User: The target is the (S)-ureidoglycine aminohydrolase cupin domain-containing protein from Tracheophyta.

Target sequence: MASLLGVSSATLIVASRGGGGGGGCSSRIAMSMTTEKLGIKIEKNPPESKLTQMGVRNWPKWGCPPSKFPWTYEAKETCYLLEGKVKVTPEGAKECVEIEAGDLVEFPKGMSCTWDVSLTVDKHYKFA

Starting minibinder sequence: QQELENSEELVEELIRLADRHARKADEEMKPEDEEELRREIRRFGRRMSRRAFRRAVERFRERPGAGASIVLHQLERFLALFEQ

Backbone model:
């Protein structure tokens, strides 16, 4: 049962090879590791070009030391962790989602959760 | 002028609210405390212009310890929801 929730639904977003021509760039599959667990979408270590295109490093920043607190997402939030390690437990869930430095994360509107910060957080963020 | 003085009074009142909640959060913030803070911030937002609210957030951010506070993040979220 828990394996269903632990199965990363890693969308093989880059499953397309550059592939029509078979030769253009290396056809090594670049695995975009975008997973979704408990409604939280996580892309680990996105390429800098993606961060630049989205404007992530120009978003406002926030951070906190190790701590534990409740939070309710009244709007969708996208954030990129520069530093940190956090266990996020949605209200009513029996397990948590762990996020850490290098993660680009999207939290859904309407989710209430608890943040359990084990390493100091420094993140860029954007609401909706 | 009275409107300017009222604006500064609201700014200071919001800062005091934020400071009280930040101190509570250092111990342990329960879900009902988070809900209450969200409700109180909305109440201030209805009574303040976006410019005045931003001024309060900027002043709170400069207080010792405020930059690491989840209360600052609550204020910043609300400010982002103001148009413009």
């Amino acid at each position: 049962m828990a394996s269903l929730l632990g199965v990363s639904s890693a969308t093989l977003i880059v499953a397309s090879r550059g592939g029509g021509g078979g030769g253009g760039c290396s056809s090594r599959i670049a695995m975009s590791m975008t997973t979704e667990k408990l409604g939280i979408k996580i892309e680990k270590n996105p390429p800098e070009s993606k961060l630049t295109q989205m404007g992530v490093r120009n978003w406002p920043k926030w951070g906190c030391p190790p701590s534990k607190f409740p939070w309710t997402y009244e709007a969708k939030e996208t954030c990129y962790l520069l530093e940190g390690k956090v266990k996020v437990t949605p209200e009513g869930a029996k397990e948590c989602v762990e996020i850490e430095a290098g993660d680009l994360v999207e939290f859904p509107k309407g989710m209430s959760c608890t943040w359990d910060v084990s390493l100091t957080v420094d993140k860029h963020y954007k609401f909706a | 002028q009275q409107e300017l003085e009222n604006s500064e009074e609201l700014v200071e009142e919001l800062i005091r609210l934020a400071d009280r909640h930040a101190r509570k959060a250092d111990e342990e913030m329960k879900p009902e405390d988070e809900e209450e803070l969200r409700r109180e911030i909305r109440r201030f937002g209805r009574r303040m212009s976006r410019r005045a609210f931003r001024r309060a957030v900027e002043r709170f951010r400069e207080r010792p310890g405020a930059g690491a506070s989840i209360v600052l993040h609550q204020l910043e979220r609300f400010l982002a929801l103001f148009e413009q």

Model: Every structure and outcome here is a computational prediction, judged at the binding interface rather than measured.

User: The M29L mutant and the baseline, our starting design, bind the target about equally. True or false?

Model: True, their predicted binding is about equal, so the baseline stays. Met29, in a binder loop, rests against the target's Pro70, and leucine does the same, suggesting that either nonpolar side chain suits this spot. Elsewhere, the binder's His73 and Glu76 stop packing against the target's Phe127 and Tyr125, respectively, at no evident cost.

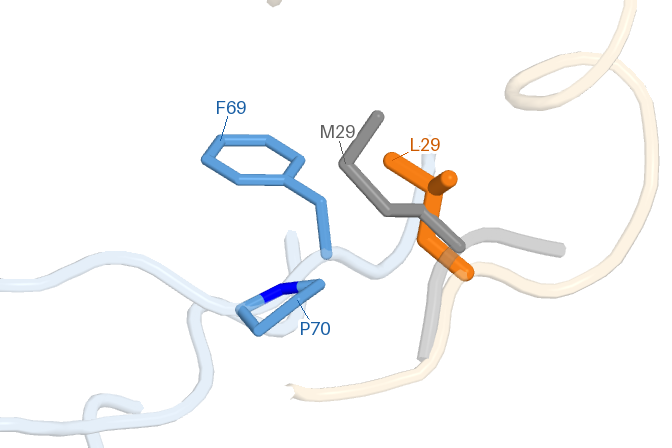
M29L beside the target's Phe69 and Pro70, with the old side chain gray, the new one orange and target residues blue. Only one of the repeated predictions is pictured each time, with dashes for its possible hydrogen bonds; the text counts only contacts that most of the models share.

User: Can the H73W mutant out-bind the baseline?

Model: No, it is predicted to fall far short. His73, on binder helix 4, nestles among the target's Trp62, Trp71, Lys123, Tyr125 and Phe127 and hydrogen-bonds to Lys123. Tryptophan reaches the target's Phe69 and Trp115 but gives up Tyr125, Phe127 and that hydrogen bond. The larger ring probably cannot reproduce histidine's combination of fit and polar bonding.

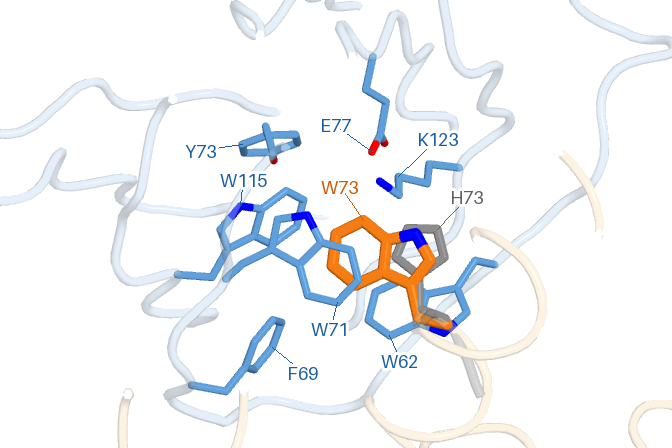
H73W among target residues including Trp62, Phe69, Trp71, Trp115 and Lys123.

User: Tell me whether R38Y leaves binding better or worse than the baseline.

Model: Far worse, as modelled. Arg38, on binder helix 2, lies against the target's Thr72 and Glu74 and forms a salt bridge with the latter. Tyrosine hydrogen-bonds to that glutamate but has no positive charge to offer. The pose shifts, and the binder's Met29 and Glu34 lose contacts along the target's Pro70 to Thr72, so the charge pair may help position the binder.

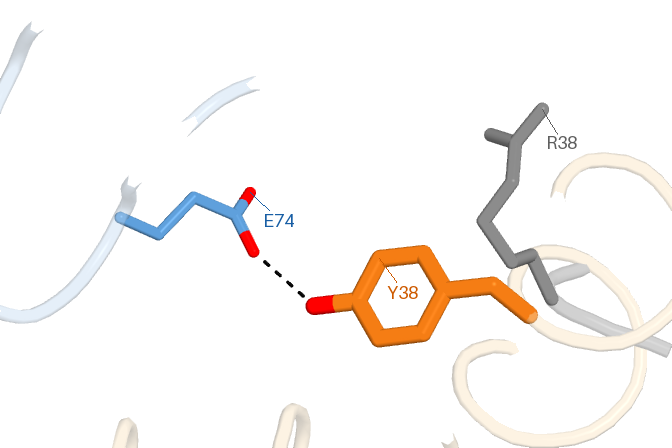
R38Y beside the target's Glu74, with the old binder laid onto the new pose.

User: Is A80S likely to hurt the interaction with the target?

Model: No, the computed interaction stays about the same, and the baseline is unchanged. Ala80, on binder helix 4, only grazes the target's Phe127, as does serine. An added hydroxyl seems to matter little at so marginal a contact.

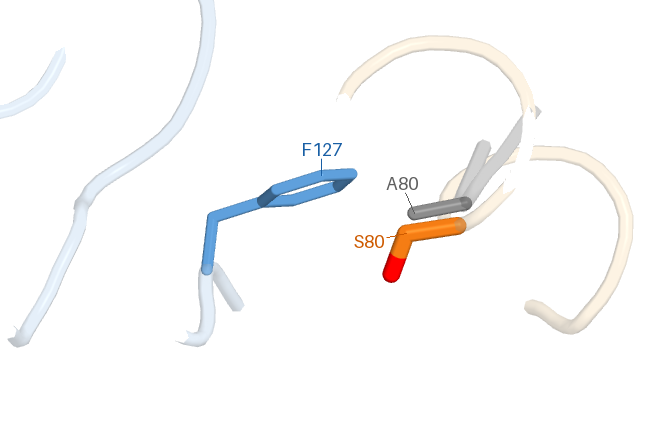
A80S near the target's Phe127.

User: Verdict on Q74D?

Model: Neutral in the prediction, so it is not carried forward. Glutamine and aspartate at this helix 4 position both lean on the target's Trp71. Elsewhere, the binder gains contacts with the target's Gly63, Pro65 and Pro70, while its Glu34 loses hydrogen bonding to the target's Thr72. These gains and losses may offset each other.

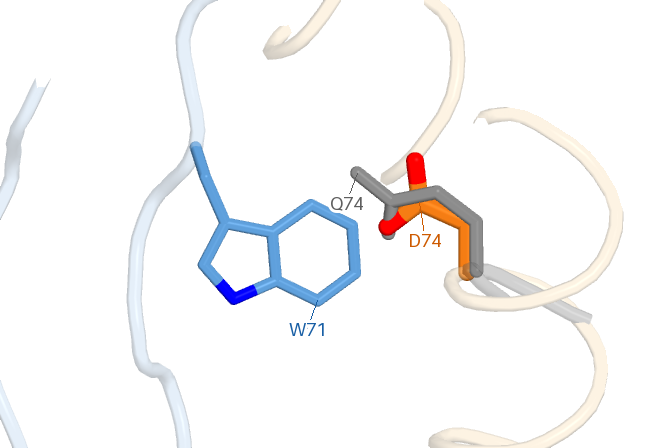
Q74D beside the target's Trp71.

User: If R42E were adopted, would it be worth keeping for binding?

Model: No, predicted binding declines sharply. Arg42, on binder helix 2, forms a salt bridge with the target's Glu74, whereas glutamate finds no lasting contact. Reversing the charge removes an attraction and probably adds repulsion between the acidic side chains.

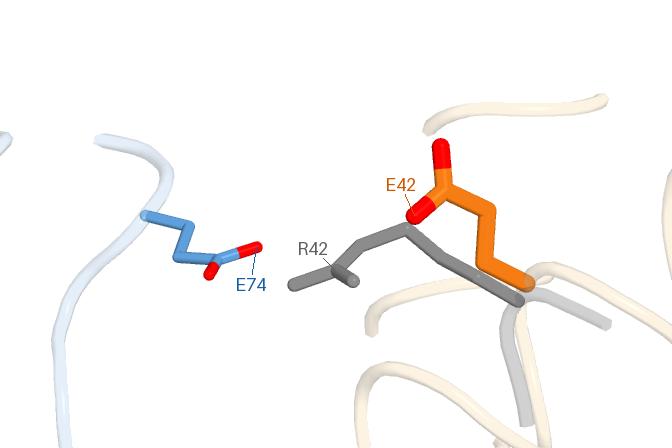
R42E near the target's Glu74.

User: The G67Q mutant and the baseline bind about equally. True or false?

Model: False; the mutant is expected to bind worse. Gly67, on binder helix 4, just brushes the target's Trp62 and Gly63, and glutamine does no more. The binder's His73 loses touch with the target's Phe127, but that also happens in the neutral M29L mutant, so the contacts leave this decline unexplained.

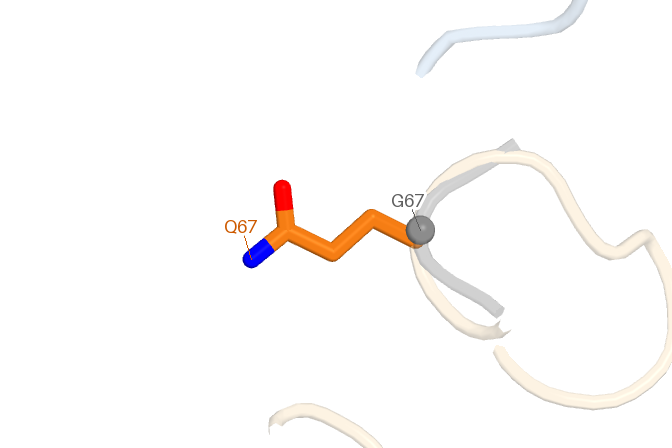
G67Q, with no target residue close enough to be drawn.

User: Can the S69P mutant out-bind the baseline?

Model: Yes, by a wide predicted margin, and it becomes the new baseline. Ser69, on binder helix 4, makes a backbone hydrogen bond with the target's Trp62. Proline preserves it and also presses its ring against the target's Trp62 and Cys64. That added nonpolar contact plausibly helps, as may proline's stiffer backbone near the start of a helix. Elsewhere, the binder's Arg77 gains a salt bridge to the target's Glu74, although both it and the binder's Ile70 come away from the target's Trp71.

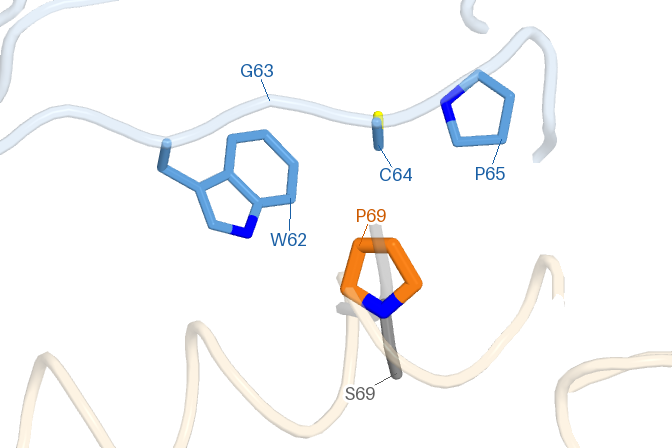
S69P beside the target's Trp62, Gly63, Cys64 and Pro65.

User: Does H73Y leave binding better or worse than this new baseline?

Model: Worse, according to the prediction. Tyrosine retains histidine's packing partners and its hydrogen bond to the target's Lys123, and adds one to the target's Glu77. However, the binder's Glu76 loses its hydrogen bond and packing with the target's Tyr125. Accommodating the longer side chain may cost more nearby than it gains locally.

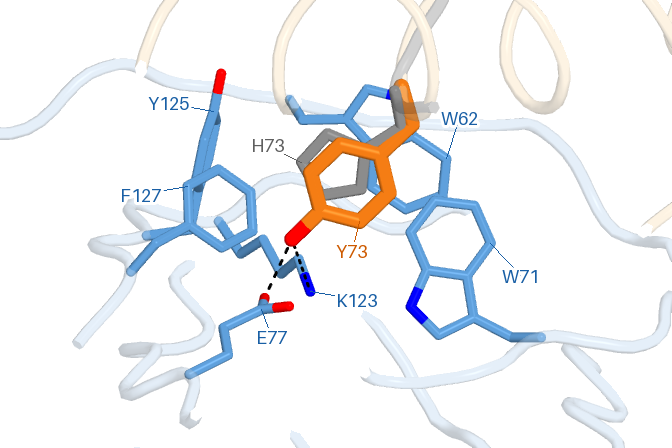
H73Y among the target's Trp62, Trp71, Glu77, Lys123, Tyr125 and Phe127.

User: Is E34K likely to hurt the interaction?

Model: Yes, it is predicted to hurt badly. Glu34, on binder helix 2, sits against the target's Pro70 and Trp71 and hydrogen-bonds to the backbone and side chain of its Thr72. With lysine, the binder cannot be placed reliably, so new contacts are unknown. A positively charged donor is plausibly a poor substitute for an acidic hydrogen-bond acceptor along this strand.

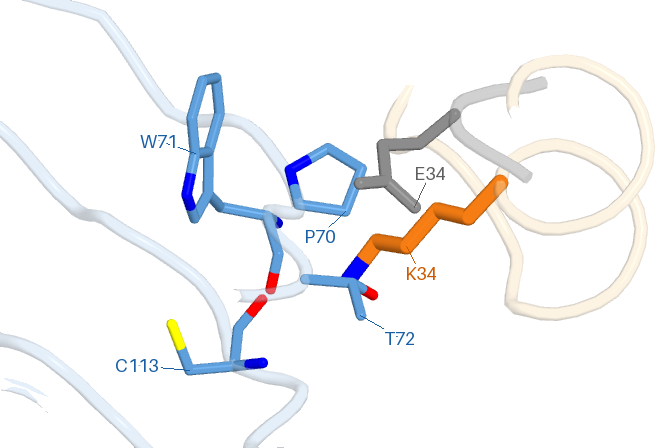
E34K laid onto the earlier design's pose, near the target's Pro70, Trp71, Thr72 and Cys113.

User: Verdict on G45R?

Model: Strongly detrimental to modelled binding. Gly45, on binder helix 2, has no consistent contact with the target, yet arginine leaves the bound arrangement uncertain. Interface contacts do not explain this. One possibility is that the binder's own fold lacks room for a large side chain here.

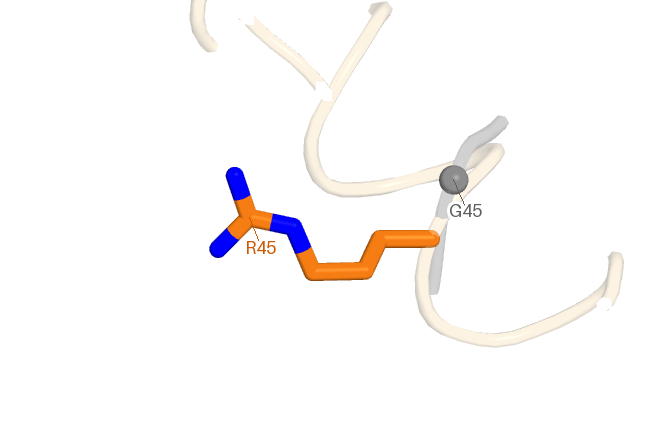
G45R laid onto the earlier design's pose, with no target residue near enough to be drawn.

User: Would E76F be worth keeping for binding?

Model: No, computed binding drops steeply. Glu76, on binder helix 4, lies against the target's Tyr125 and hydrogen-bonds to it. Phenylalanine cannot make that bond, and its bulk may fit poorly, but the mutant yields no dependable pose in which to check either idea.

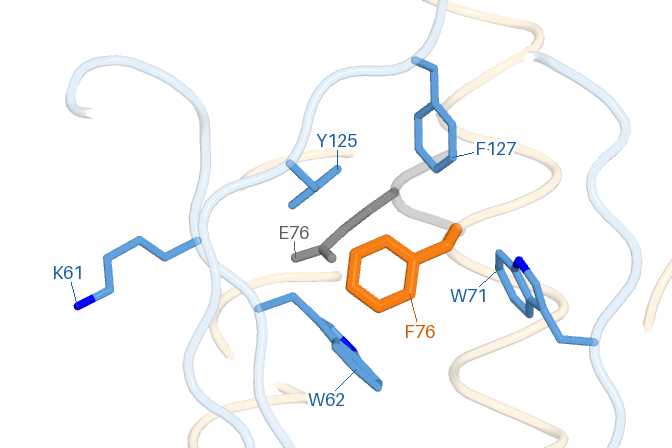
E76F with the target's Lys61, Trp62, Trp71, Tyr125 and Phe127.

User: The E34L mutant and the baseline bind about equally. True or false?

Model: False; predicted binding is much worse. Leucine still touches the target's Trp71 but loses glutamate's contact with Pro70 and hydrogen bonding to Thr72. The binder's His73 and Glu76 also shed contacts. Together with E34K, this suggests that position 34 prefers an acidic side chain. The lost Thr72 bonding is unlikely to be the whole reason, since Q74D loses it too and stays level.

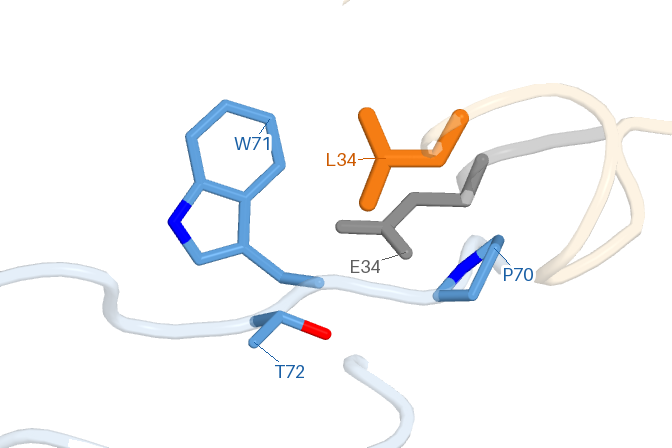
E34L beside the target's Pro70, Trp71 and Thr72.

User: Can the H73V mutant out-bind the baseline?

Model: No, it is expected to bind far more weakly, and no trustworthy pose emerges. Valine is short, branched and nonpolar. It probably cannot span the target's aromatic cluster as histidine does, and its side chain cannot hydrogen-bond to the target's Lys123.

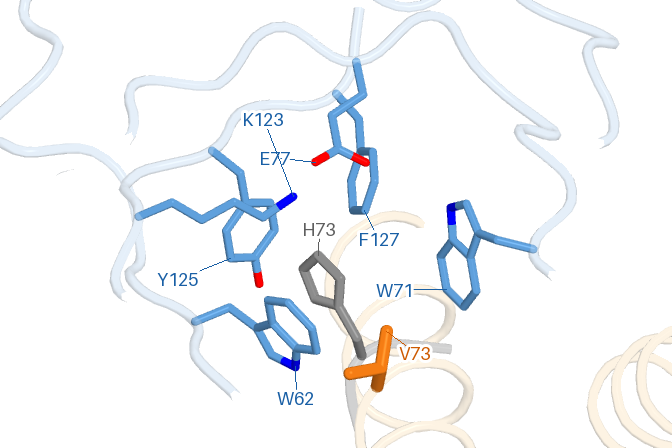
H73V with the target's Trp62, Trp71, Glu77, Lys123, Tyr125 and Phe127.

User: Tell me whether R42V makes binding better or worse.

Model: Much worse in the prediction. Valine gives up arginine's salt bridge to the target's Glu74 and makes no stable contact in return, while the binder's Leu81 parts from the target's Ala75. Since a neutral replacement fares badly as well as an acidic one, losing the attraction appears costly even without added repulsion.

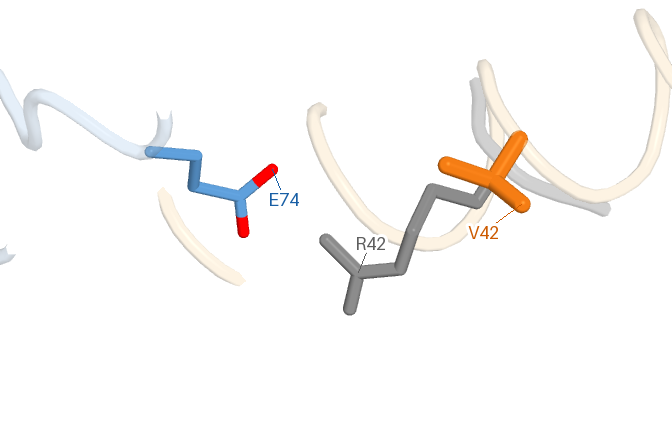
R42V near the target's Glu74.

User: Is H73W likely to hurt the interaction now that the baseline carries S69P?

Model: Yes, the modelled loss is again large. Tryptophan reaches the target's Phe69, Trp115 and, this time, Glu77, but once more abandons Tyr125, Phe127 and the hydrogen bond to Lys123. The binder's Pro69 does not seem to relieve the mismatch.

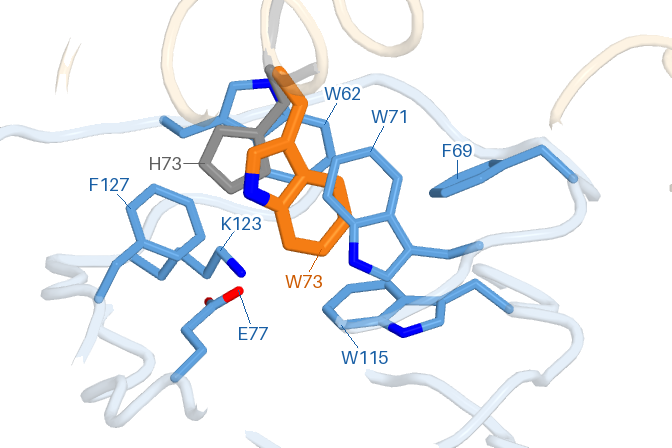
H73W among target residues including Trp62, Phe69, Trp71, Glu77, Trp115 and Lys123.

User: Verdict on R77Q?

Model: Beneficial for predicted binding, so it joins S69P in the baseline. Arg77, on binder helix 4, touches the target's Glu74 and Phe127, with a salt bridge to Glu74 and a hydrogen bond to the Thr72 backbone. Glutamine loses the salt bridge but keeps the rest, adding a bond to the target's Glu74 backbone and packing against its Trp71 and Tyr73. The shorter amide seems to fit this stretch more closely. The binder's His73 also gains a hydrogen bond to the target's Glu77, which may contribute.

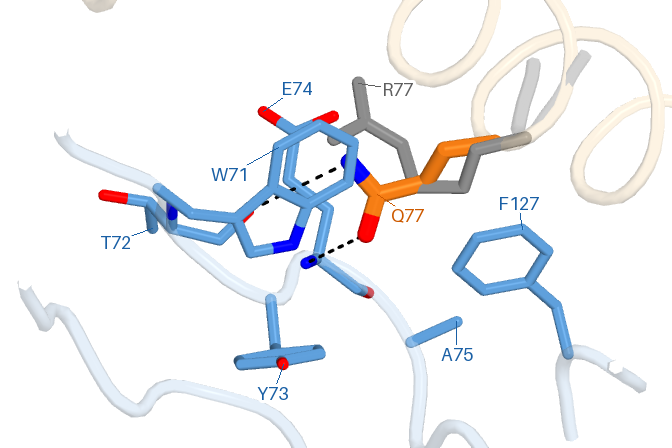
R77Q beside the target's Trp71, Thr72, Tyr73, Glu74, Ala75 and Phe127.

User: If P31F were adopted, would it be worth keeping?

Model: Not especially; computed binding hardly changes, and the baseline stands. Pro31, on binder helix 2, meets the target's Pro70. Phenylalanine keeps that contact and extends to the target's Cys113. Meanwhile, the target's Thr72 gains a hydrogen bond with the binder's Glu34 and loses one with its Arg38. The larger side chain brings no clear net benefit.

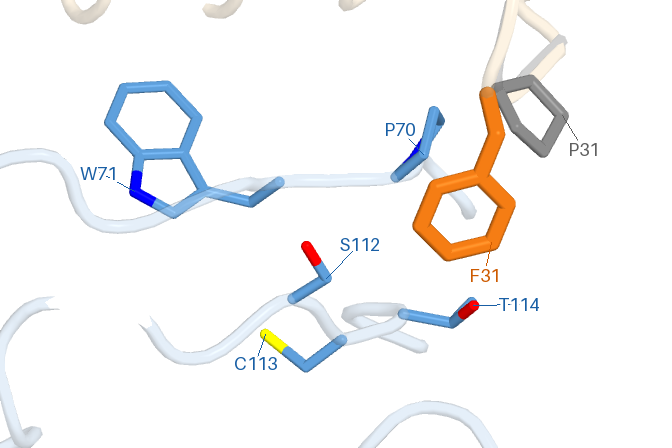
P31F near the target's Pro70, Trp71, Ser112, Cys113 and Thr114.

User: The Q77I mutant and the baseline bind about equally. True or false?

Model: False; the mutant is predicted to bind far worse. Isoleucine stays against the target's Trp71 and Phe127 but loses contact with its Tyr73 and Glu74, along with glutamine's hydrogen bonds to the target backbone. The binder's His73 also loses its bond to the target's Glu77. Nonpolar packing alone appears insufficient here.

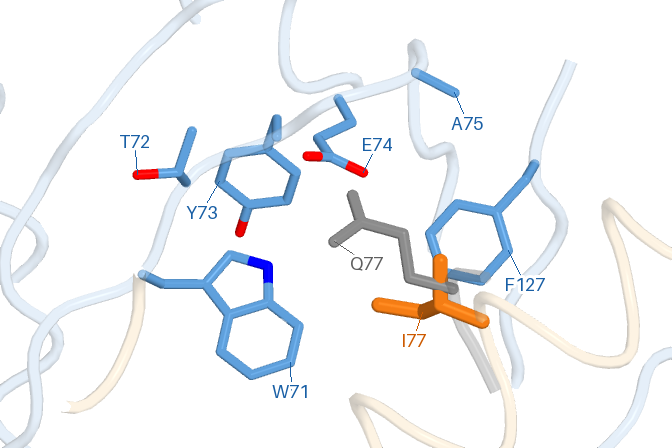
Q77I beside the target's Trp71, Thr72, Tyr73, Glu74, Ala75 and Phe127.

User: Which design is best overall, and what does this target want from a binder?

Model: The best is S69P+R77Q, with a confidently modelled interface and far better predicted binding than the starting design.

Final sequence: QQELENSEELVEELIRLADRHARKADEEMKPEDEEELRREIRRFGRRMSRRAFRRAVERFRERPGAGAPIVLHQLEQFLALFEQ

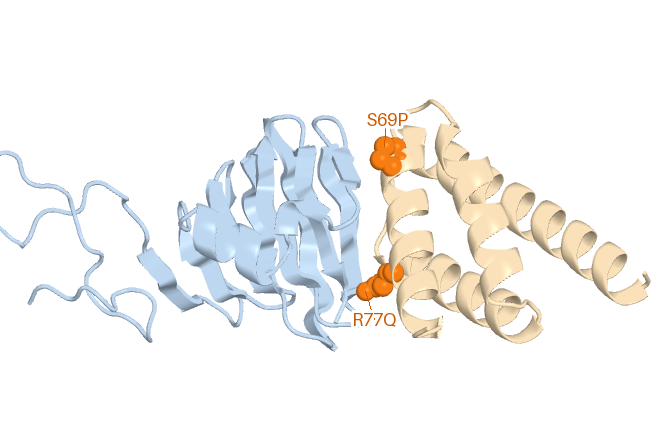
The whole final complex, with the target pale blue, the binder pale orange and the side chains that differ from the start shown as orange spheres.

On binder helix 4, the predictions favor close packing against the target's aromatic strands, combined with well-placed polar groups. That means proline at 69 against the target's Trp62 and Cys64, histidine at 73 within the aromatic cluster and bonded to its Lys123 and Glu77, glutamate at 76 for its Tyr125, and glutamine at 77 for the backbone of its Thr72 and Glu74.

On binder helix 2, they favor glutamate at 34 beside the target's Pro70 to Thr72, and positively charged arginines at 38 and 42 to pair with its Glu74. Binder positions 29, 31, 74 and 80 each tolerate the one replacement tried, without clear gain.

The predictions argue against removing those helix 2 charges, replacing the binder's His73 with a larger ring or with valine, and placing nonpolar side chains like phenylalanine at 76 or isoleucine at 77. They also favor retaining the binder's Gly45 and Gly67, where larger side chains weaken modelled binding even though the glycines make little or no contact with the target.